# Reading a nanobody interface, edit by edit

A lone histidine sits on a helix at this binding site, which also takes in a strand and neighboring loops. The target is a halobacterial output domain-containing protein from Halorubrum, possibly just one domain of it, and the binder is a nanobody (VHH). Every structure here, and every gain, loss or lack of change, is a computed estimate rather than a measurement.

Target sequence: MSSVTAESGGHEAISETVRVEHGDADLSPSRAVIEAVAGAAGVDPVDLADEAGVVLYDYVDLDALDTLVAGHSGSGVDISLSVAGYEVSVDATAAVAERTR

Starting nanobody: EVQLVESGGGLVQPGGSLTLSCAASGFTFSSYLMAWYRQAPGKKRELVAGIFRAGGTLYMDSVKGRFTISRDNAKNSVYLQMNSLRAEDTAVYYCAAFDLRGGLEEYWGQGTLVTVSS

Numbering runs sequentially along each chain and follows no antibody scheme. At the start, the nanobody's Thr57, Tyr59 and Asp61 form backbone hydrogen bonds with target Ser80, Asp78 and Gly76, respectively, while its framework residues Leu47 and Met60 rest against the histidine, His72. Each design is compared with the parent, the best design so far.

## Design 1: L33F

Problem: What happens when Leu33 in CDR1 becomes phenylalanine?

Solution: The edit is predicted to be beneficial. Leucine only grazes target Ala64 and Leu68, whereas phenylalanine packs against Leu68, so the larger ring probably closes a hydrophobic gap. L33F is carried forward.

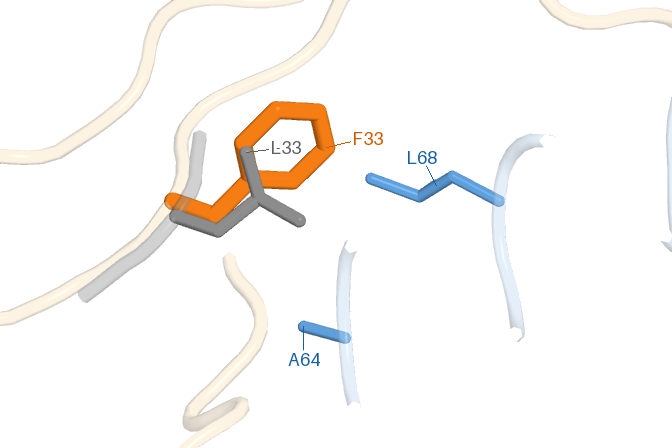
L33F near target Ala64 and Leu68, with the old side chain gray, the new one orange and target residues blue. Dashes in these pictures mark polar contacts in a single prediction; some don't hold up in repeat predictions, and the text doesn't count them.

## Design 2: G56L

Problem: How does leucine fare in place of Gly56 in CDR2?

Solution: Computed binding goes down sharply. Glycine lightly brushes target Ser80 and Leu81, and with leucine no reliable complex is predicted. There may be no room for a side chain beside the target strand, or the loop may need glycine's backbone freedom. The parent keeps Gly56.

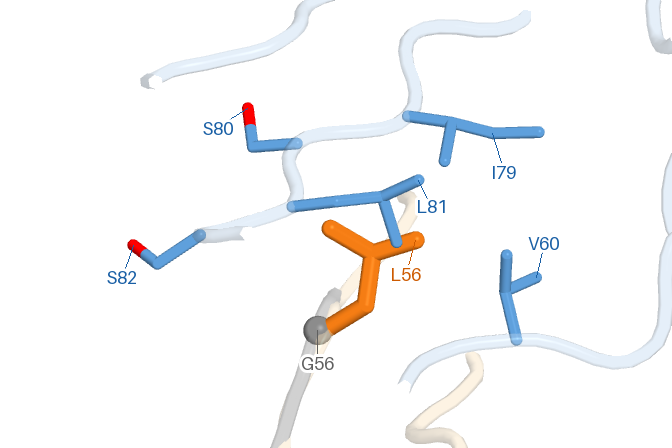
G56L overlaid on the parent's pose, near target Ile79, Ser80 and Leu81.

## Design 3: L100Y

Problem: Leu100 in CDR3 becomes tyrosine. What is the effect?

Solution: This edit is expected to help. Both side chains lie against target Ala64, so the contacts do not show why, although a broad ring might cover the helix surface better. L100Y joins L33F in the parent.

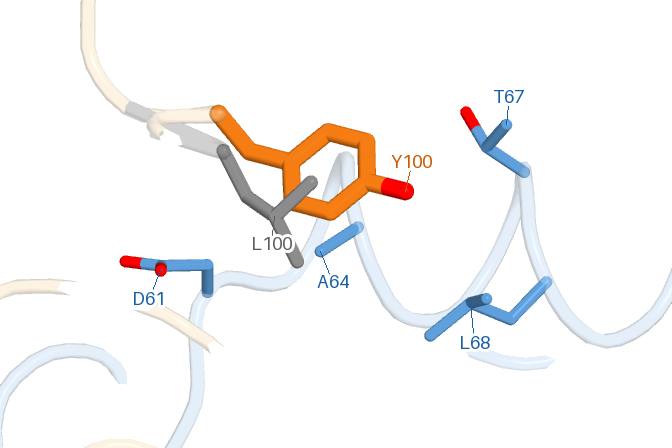
L100Y with target Asp61, Ala64, Thr67 and Leu68.

## Design 4: R53G

Problem: What follows from replacing Arg53 in CDR2 with glycine?

Solution: The calculation strongly disfavors it. In the parent, arginine hydrogen-bonds to the backbone of target Tyr57 and forms a salt bridge with target Asp61. Glycine makes no lasting contact. Losing a long, positive hydrogen-bond donor beside this acidic stretch is the likely cost, and Arg53 stays.

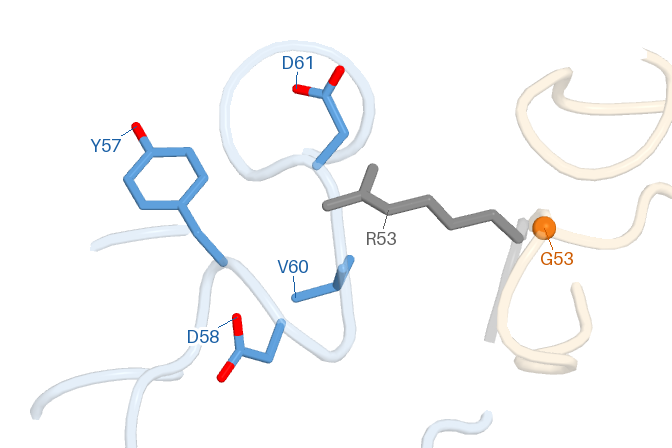
R53G with target Tyr57, Asp58, Val60 and Asp61.

## Design 5: L58K

Problem: How does lysine compare with Leu58 in CDR2?

Solution: It is predicted to weaken binding greatly. Leucine nestles among target Leu68, Val77 and Ile79, where helix meets strand, and the lysine variant cannot be placed with confidence. A charged amine would probably give up water here without finding a partner. The edit is dropped.

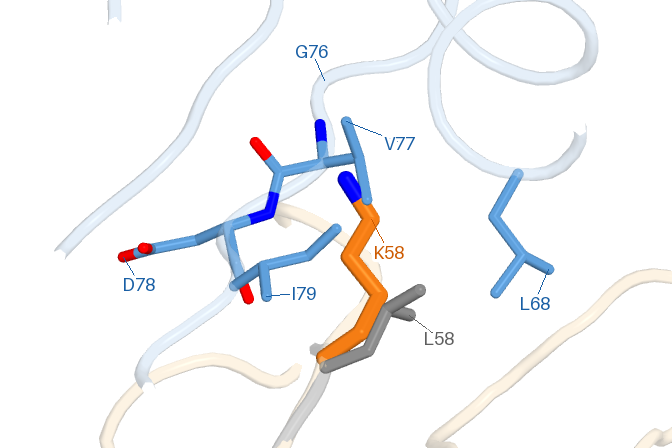
L58K overlaid on the parent's pose, near target Leu68, Val77 and Ile79.

## Design 6: F52R

Problem: Phe52 in CDR2 becomes arginine. How does the design fare?

Solution: The edit is predicted to be highly deleterious. The parent's ring contacts target Val60, Leu68, Ile79 and Leu81, all hydrophobic, while arginine yields no dependable binding geometry. Its charged group is presumably a poor substitute for a ring that fits this patch. Phe52 is retained.

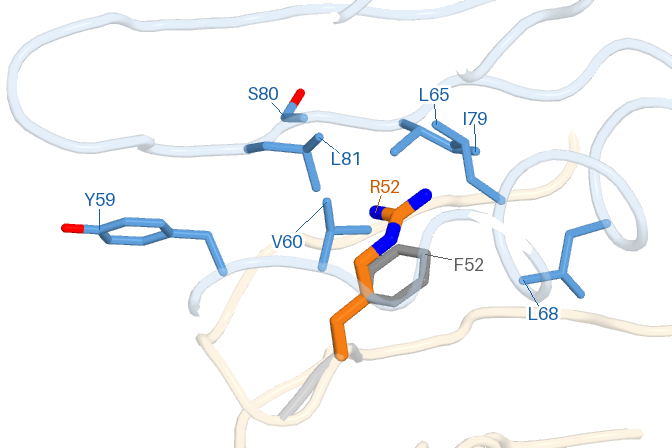
F52R overlaid on the parent's pose, near target Val60, Leu68, Ile79 and Leu81.

## Design 7: L58Y

Problem: What does tyrosine do in place of the nanobody's Leu58?

Solution: It is expected to hurt badly. Leucine's packing against target Leu68, Val77 and Ile79 gives way to an uncertain complex. The longer, rigid ring and its hydroxyl may not fit a space suited to an aliphatic chain. The parent is unchanged.

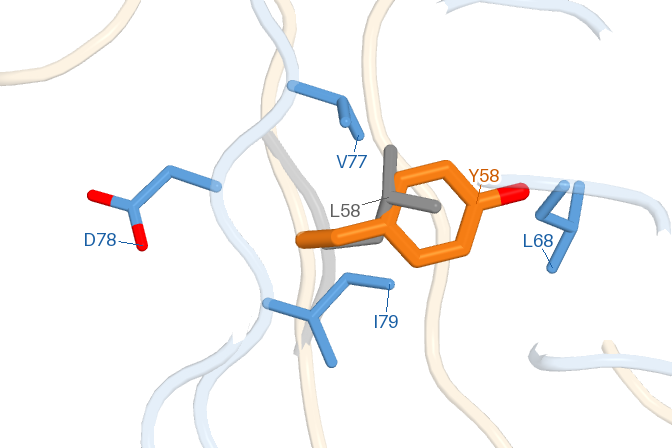
L58Y overlaid on the parent's pose, near target Leu68, Val77, Asp78 and Ile79.

## Design 8: L58W

Problem: What is the outcome with tryptophan at the same CDR2 position?

Solution: Computed binding falls steeply, and no trustworthy arrangement replaces leucine's contacts with target Leu68, Val77 and Ile79. Tryptophan offers ample nonpolar surface, which suggests that size and shape matter here as well as hydrophobicity. Leu58 remains.

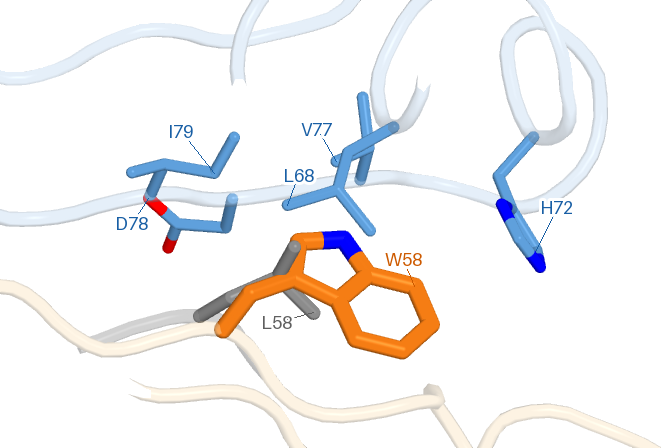
L58W with target Leu68, His72, Val77 and Ile79.

## Design 9: R53K

Problem: Arg53 in CDR2 becomes lysine. What is the result?

Solution: The edit is favored by the calculation. Lysine keeps the hydrogen bond to the backbone of target Tyr57 but lacks arginine's salt bridge to target Asp61, so that bridge appears dispensable. The contacts leave lysine's advantage unexplained. The parent now carries L33F, R53K and L100Y.

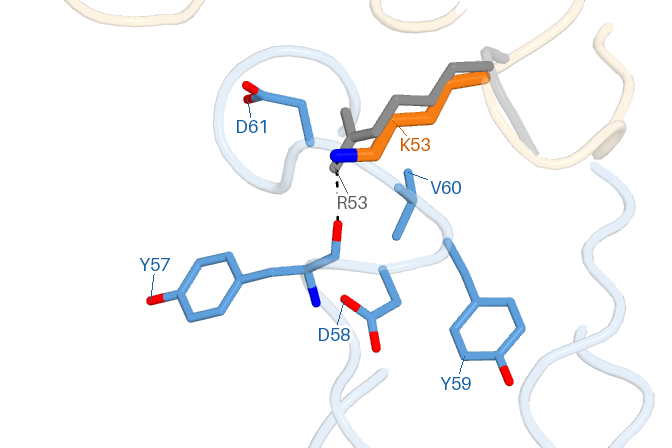
R53K with target Tyr57, Asp58, Tyr59 and Asp61.

## Design 10: L58V

Problem: How does valine perform in place of the nanobody's Leu58?

Solution: It is predicted to weaken binding. Valine still reaches target Ile79 but loses Leu68 and Val77, probably because it is too short. Elsewhere, the nanobody's Phe52 loses its contact with target Ile79, and its Asp99 comes near the like-charged target Asp61. A new backbone hydrogen bond from nanobody Tyr100 to that aspartate evidently does not compensate. The edit is set aside.

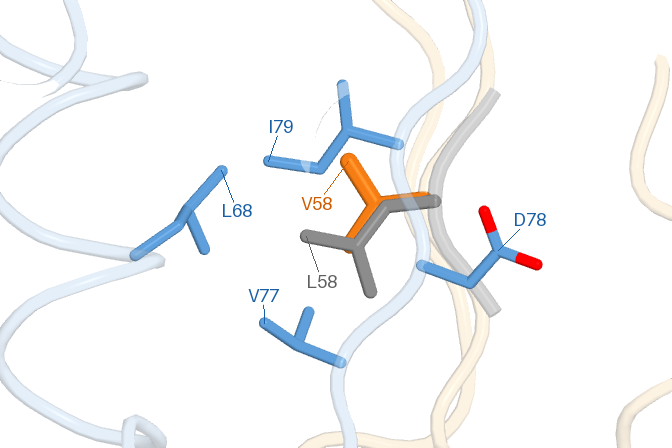
L58V with target Leu68, Val77, Asp78 and Ile79.

## Design 11: R101K

Problem: What happens when Arg101 in CDR3 becomes lysine?

Solution: The swap is predicted to be neutral. Either residue only skims target Asp61, and the positive charge is preserved, so little seems to change at the interface. The parent keeps Arg101.

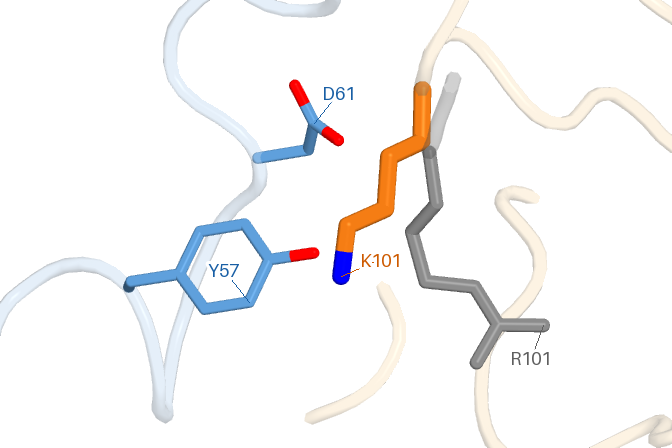
R101K with target Tyr57 and Asp61.

## Design 12: Y100L

Problem: Tyr100 in CDR3 returns to leucine. How does this compare with the parent?

Solution: Computed binding goes down. In this parent, tyrosine lies against both Ala64 and Thr67 of the target, whereas leucine reaches only Ala64. The nanobody's Phe52 also loses its packing against target Ile79. This supports the idea that the ring covers more of the helix, and Tyr100 stays.

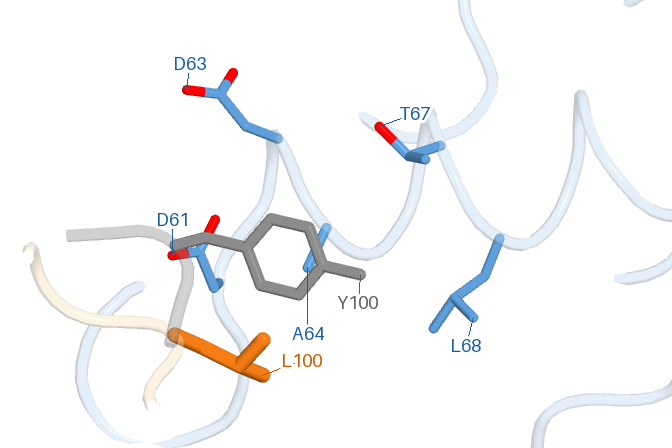
Y100L with target Asp63, Ala64, Thr67 and Leu68.

## Design 13: Y59K

Problem: What is the effect of lysine in place of the nanobody's Tyr59, in CDR2?

Solution: Predicted binding is about the same. Both residues form a main-chain hydrogen bond with the backbone of target Asp78. That bond needs no particular side chain, which probably explains the tolerance. The edit is not carried forward.

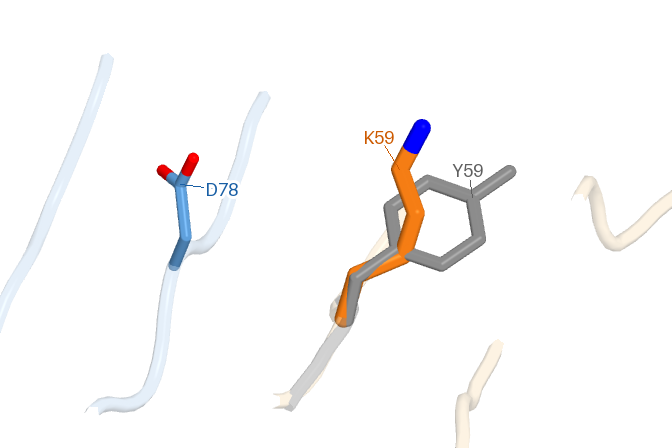
Y59K with target Asp78.

## Design 14: L58Y

Problem: With Lys53 now in the parent, how does tyrosine fare at nanobody position 58?

Solution: It is again strongly disfavored by the calculation. Leucine contacts target Leu68, Val77 and Ile79, while the variant has no convincing docked position. The apparent misfit persists with either basic residue at position 53, and leucine is kept.

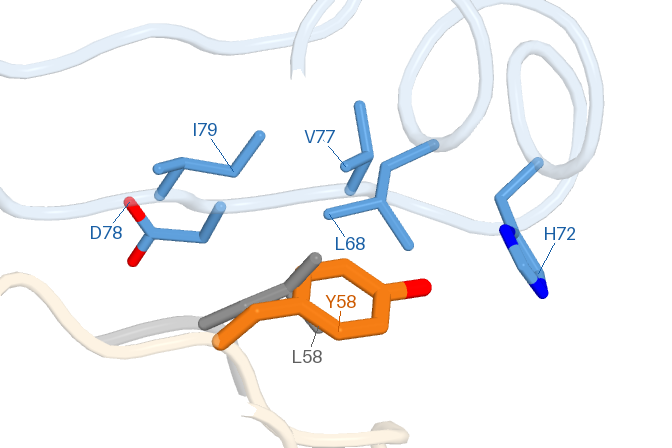
L58Y with target Leu68, His72, Val77 and Ile79.

## Design 15: G56T

Problem: Gly56 in CDR2 becomes threonine. What follows?

Solution: The edit is expected to hurt severely. Glycine's light touch on target Ser80 and Leu81 gives way to a complex too uncertain to interpret. Since small, polar threonine fares poorly just as leucine does, tight space or backbone shape is a likelier cause than polarity. Gly56 stays.

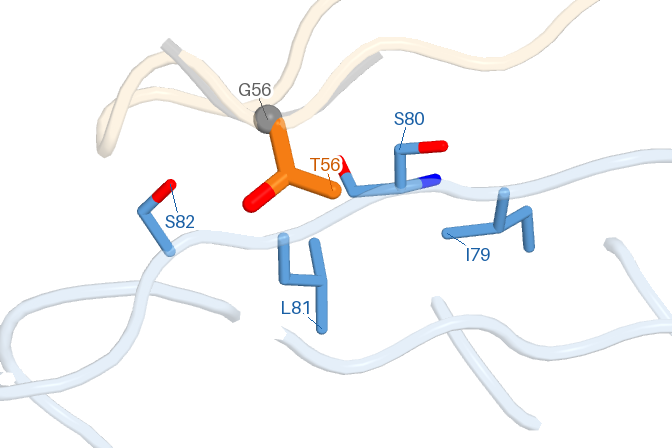
G56T overlaid on the parent's pose, near target Ile79, Ser80, Leu81 and Ser82.

## Design 16: L58W

Problem: What does tryptophan at nanobody position 58 do in the Lys53 parent?

Solution: It is predicted to be very deleterious here too. The parent's leucine fits against target Leu68, Val77 and Ile79, but the variant finds no reliable placement. Excess bulk remains a plausible reason, and the parent stands.

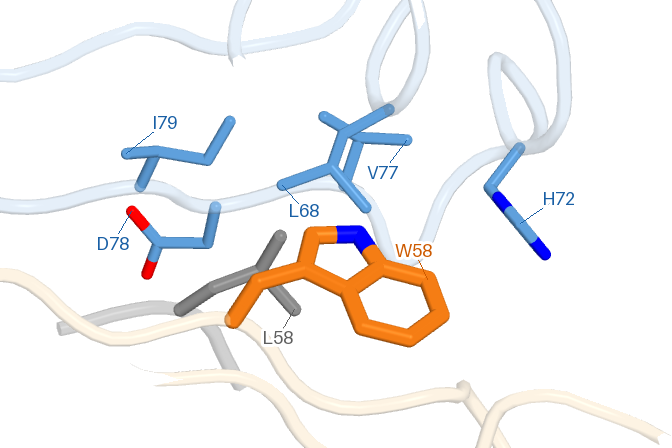
L58W with target Leu68, His72, Val77, Asp78 and Ile79.

## Design 17: F52I

Problem: How does isoleucine compare with Phe52 in CDR2?

Solution: Computed binding drops by a large margin. Phenylalanine spans target Val60, Leu68, Ile79 and Leu81, whereas isoleucine gives no credible bound structure. Being nonpolar is apparently not enough, and the ring's reach and flat shape probably matter. Phe52 is kept.

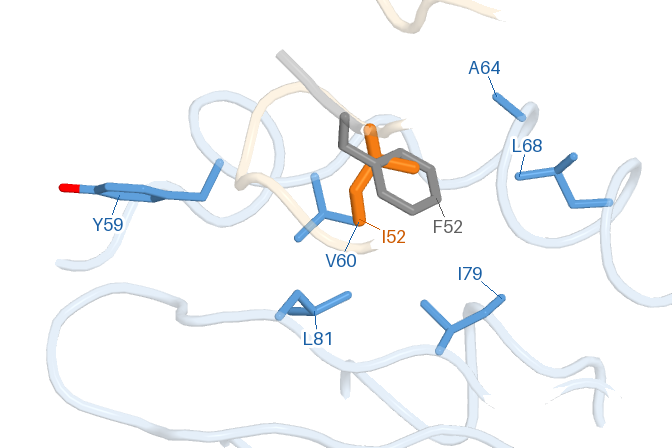
F52I with target Val60, Leu68, Ile79 and Leu81.

## The best design

Design 9, which combines L33F, R53K and L100Y, is the best overall. The calculation favors it far above the starting nanobody, and its interface is modelled with confidence.

Final sequence: EVQLVESGGGLVQPGGSLTLSCAASGFTFSSYFMAWYRQAPGKKRELVAGIFKAGGTLYMDSVKGRFTISRDNAKNSVYLQMNSLRAEDTAVYYCAAFDYRGGLEEYWGQGTLVTVSS

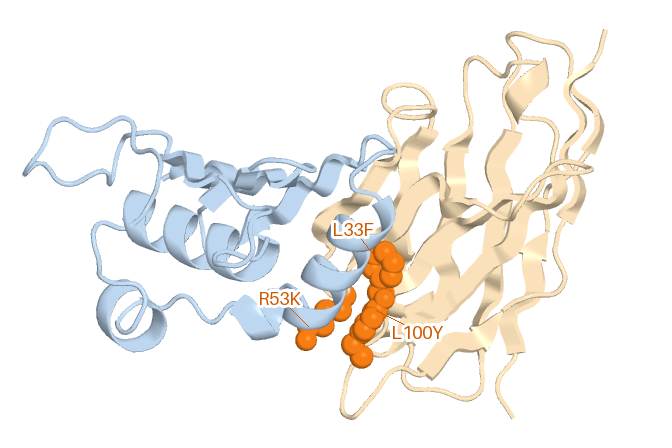
The final complex, with the target pale blue, the nanobody pale orange and the side chains that differ from the start as orange spheres.

## What this target wants from a binder

The predictions favor closely fitted hydrophobic side chains around target Leu68 and Ile79. On the nanobody, that means phenylalanine at 52, leucine at 58 and phenylalanine rather than leucine at 33, with tyrosine at 100 covering target Ala64 and Thr67. At position 53 they favor a long, positive donor that reaches the backbone of target Tyr57, with lysine ahead of arginine.

The modelled interface also has backbone pairing from nanobody residues 57, 59 and 61 to target Ser80, Asp78 and Gly76. Framework Leu47 and Met60 meet target His72, and framework Lys64 forms a salt bridge with target Asp78, though no edit tests these framework contacts. Nanobody positions 59 and 101 accept lysine with little predicted effect.

The calculations disfavor replacing the nanobody's Gly56 with leucine or threonine, removing the side chain at 53, and exchanging the ring at 52 for arginine or isoleucine. At 58, the shorter valine is expected to weaken binding, and lysine or a large aromatic to weaken it much more.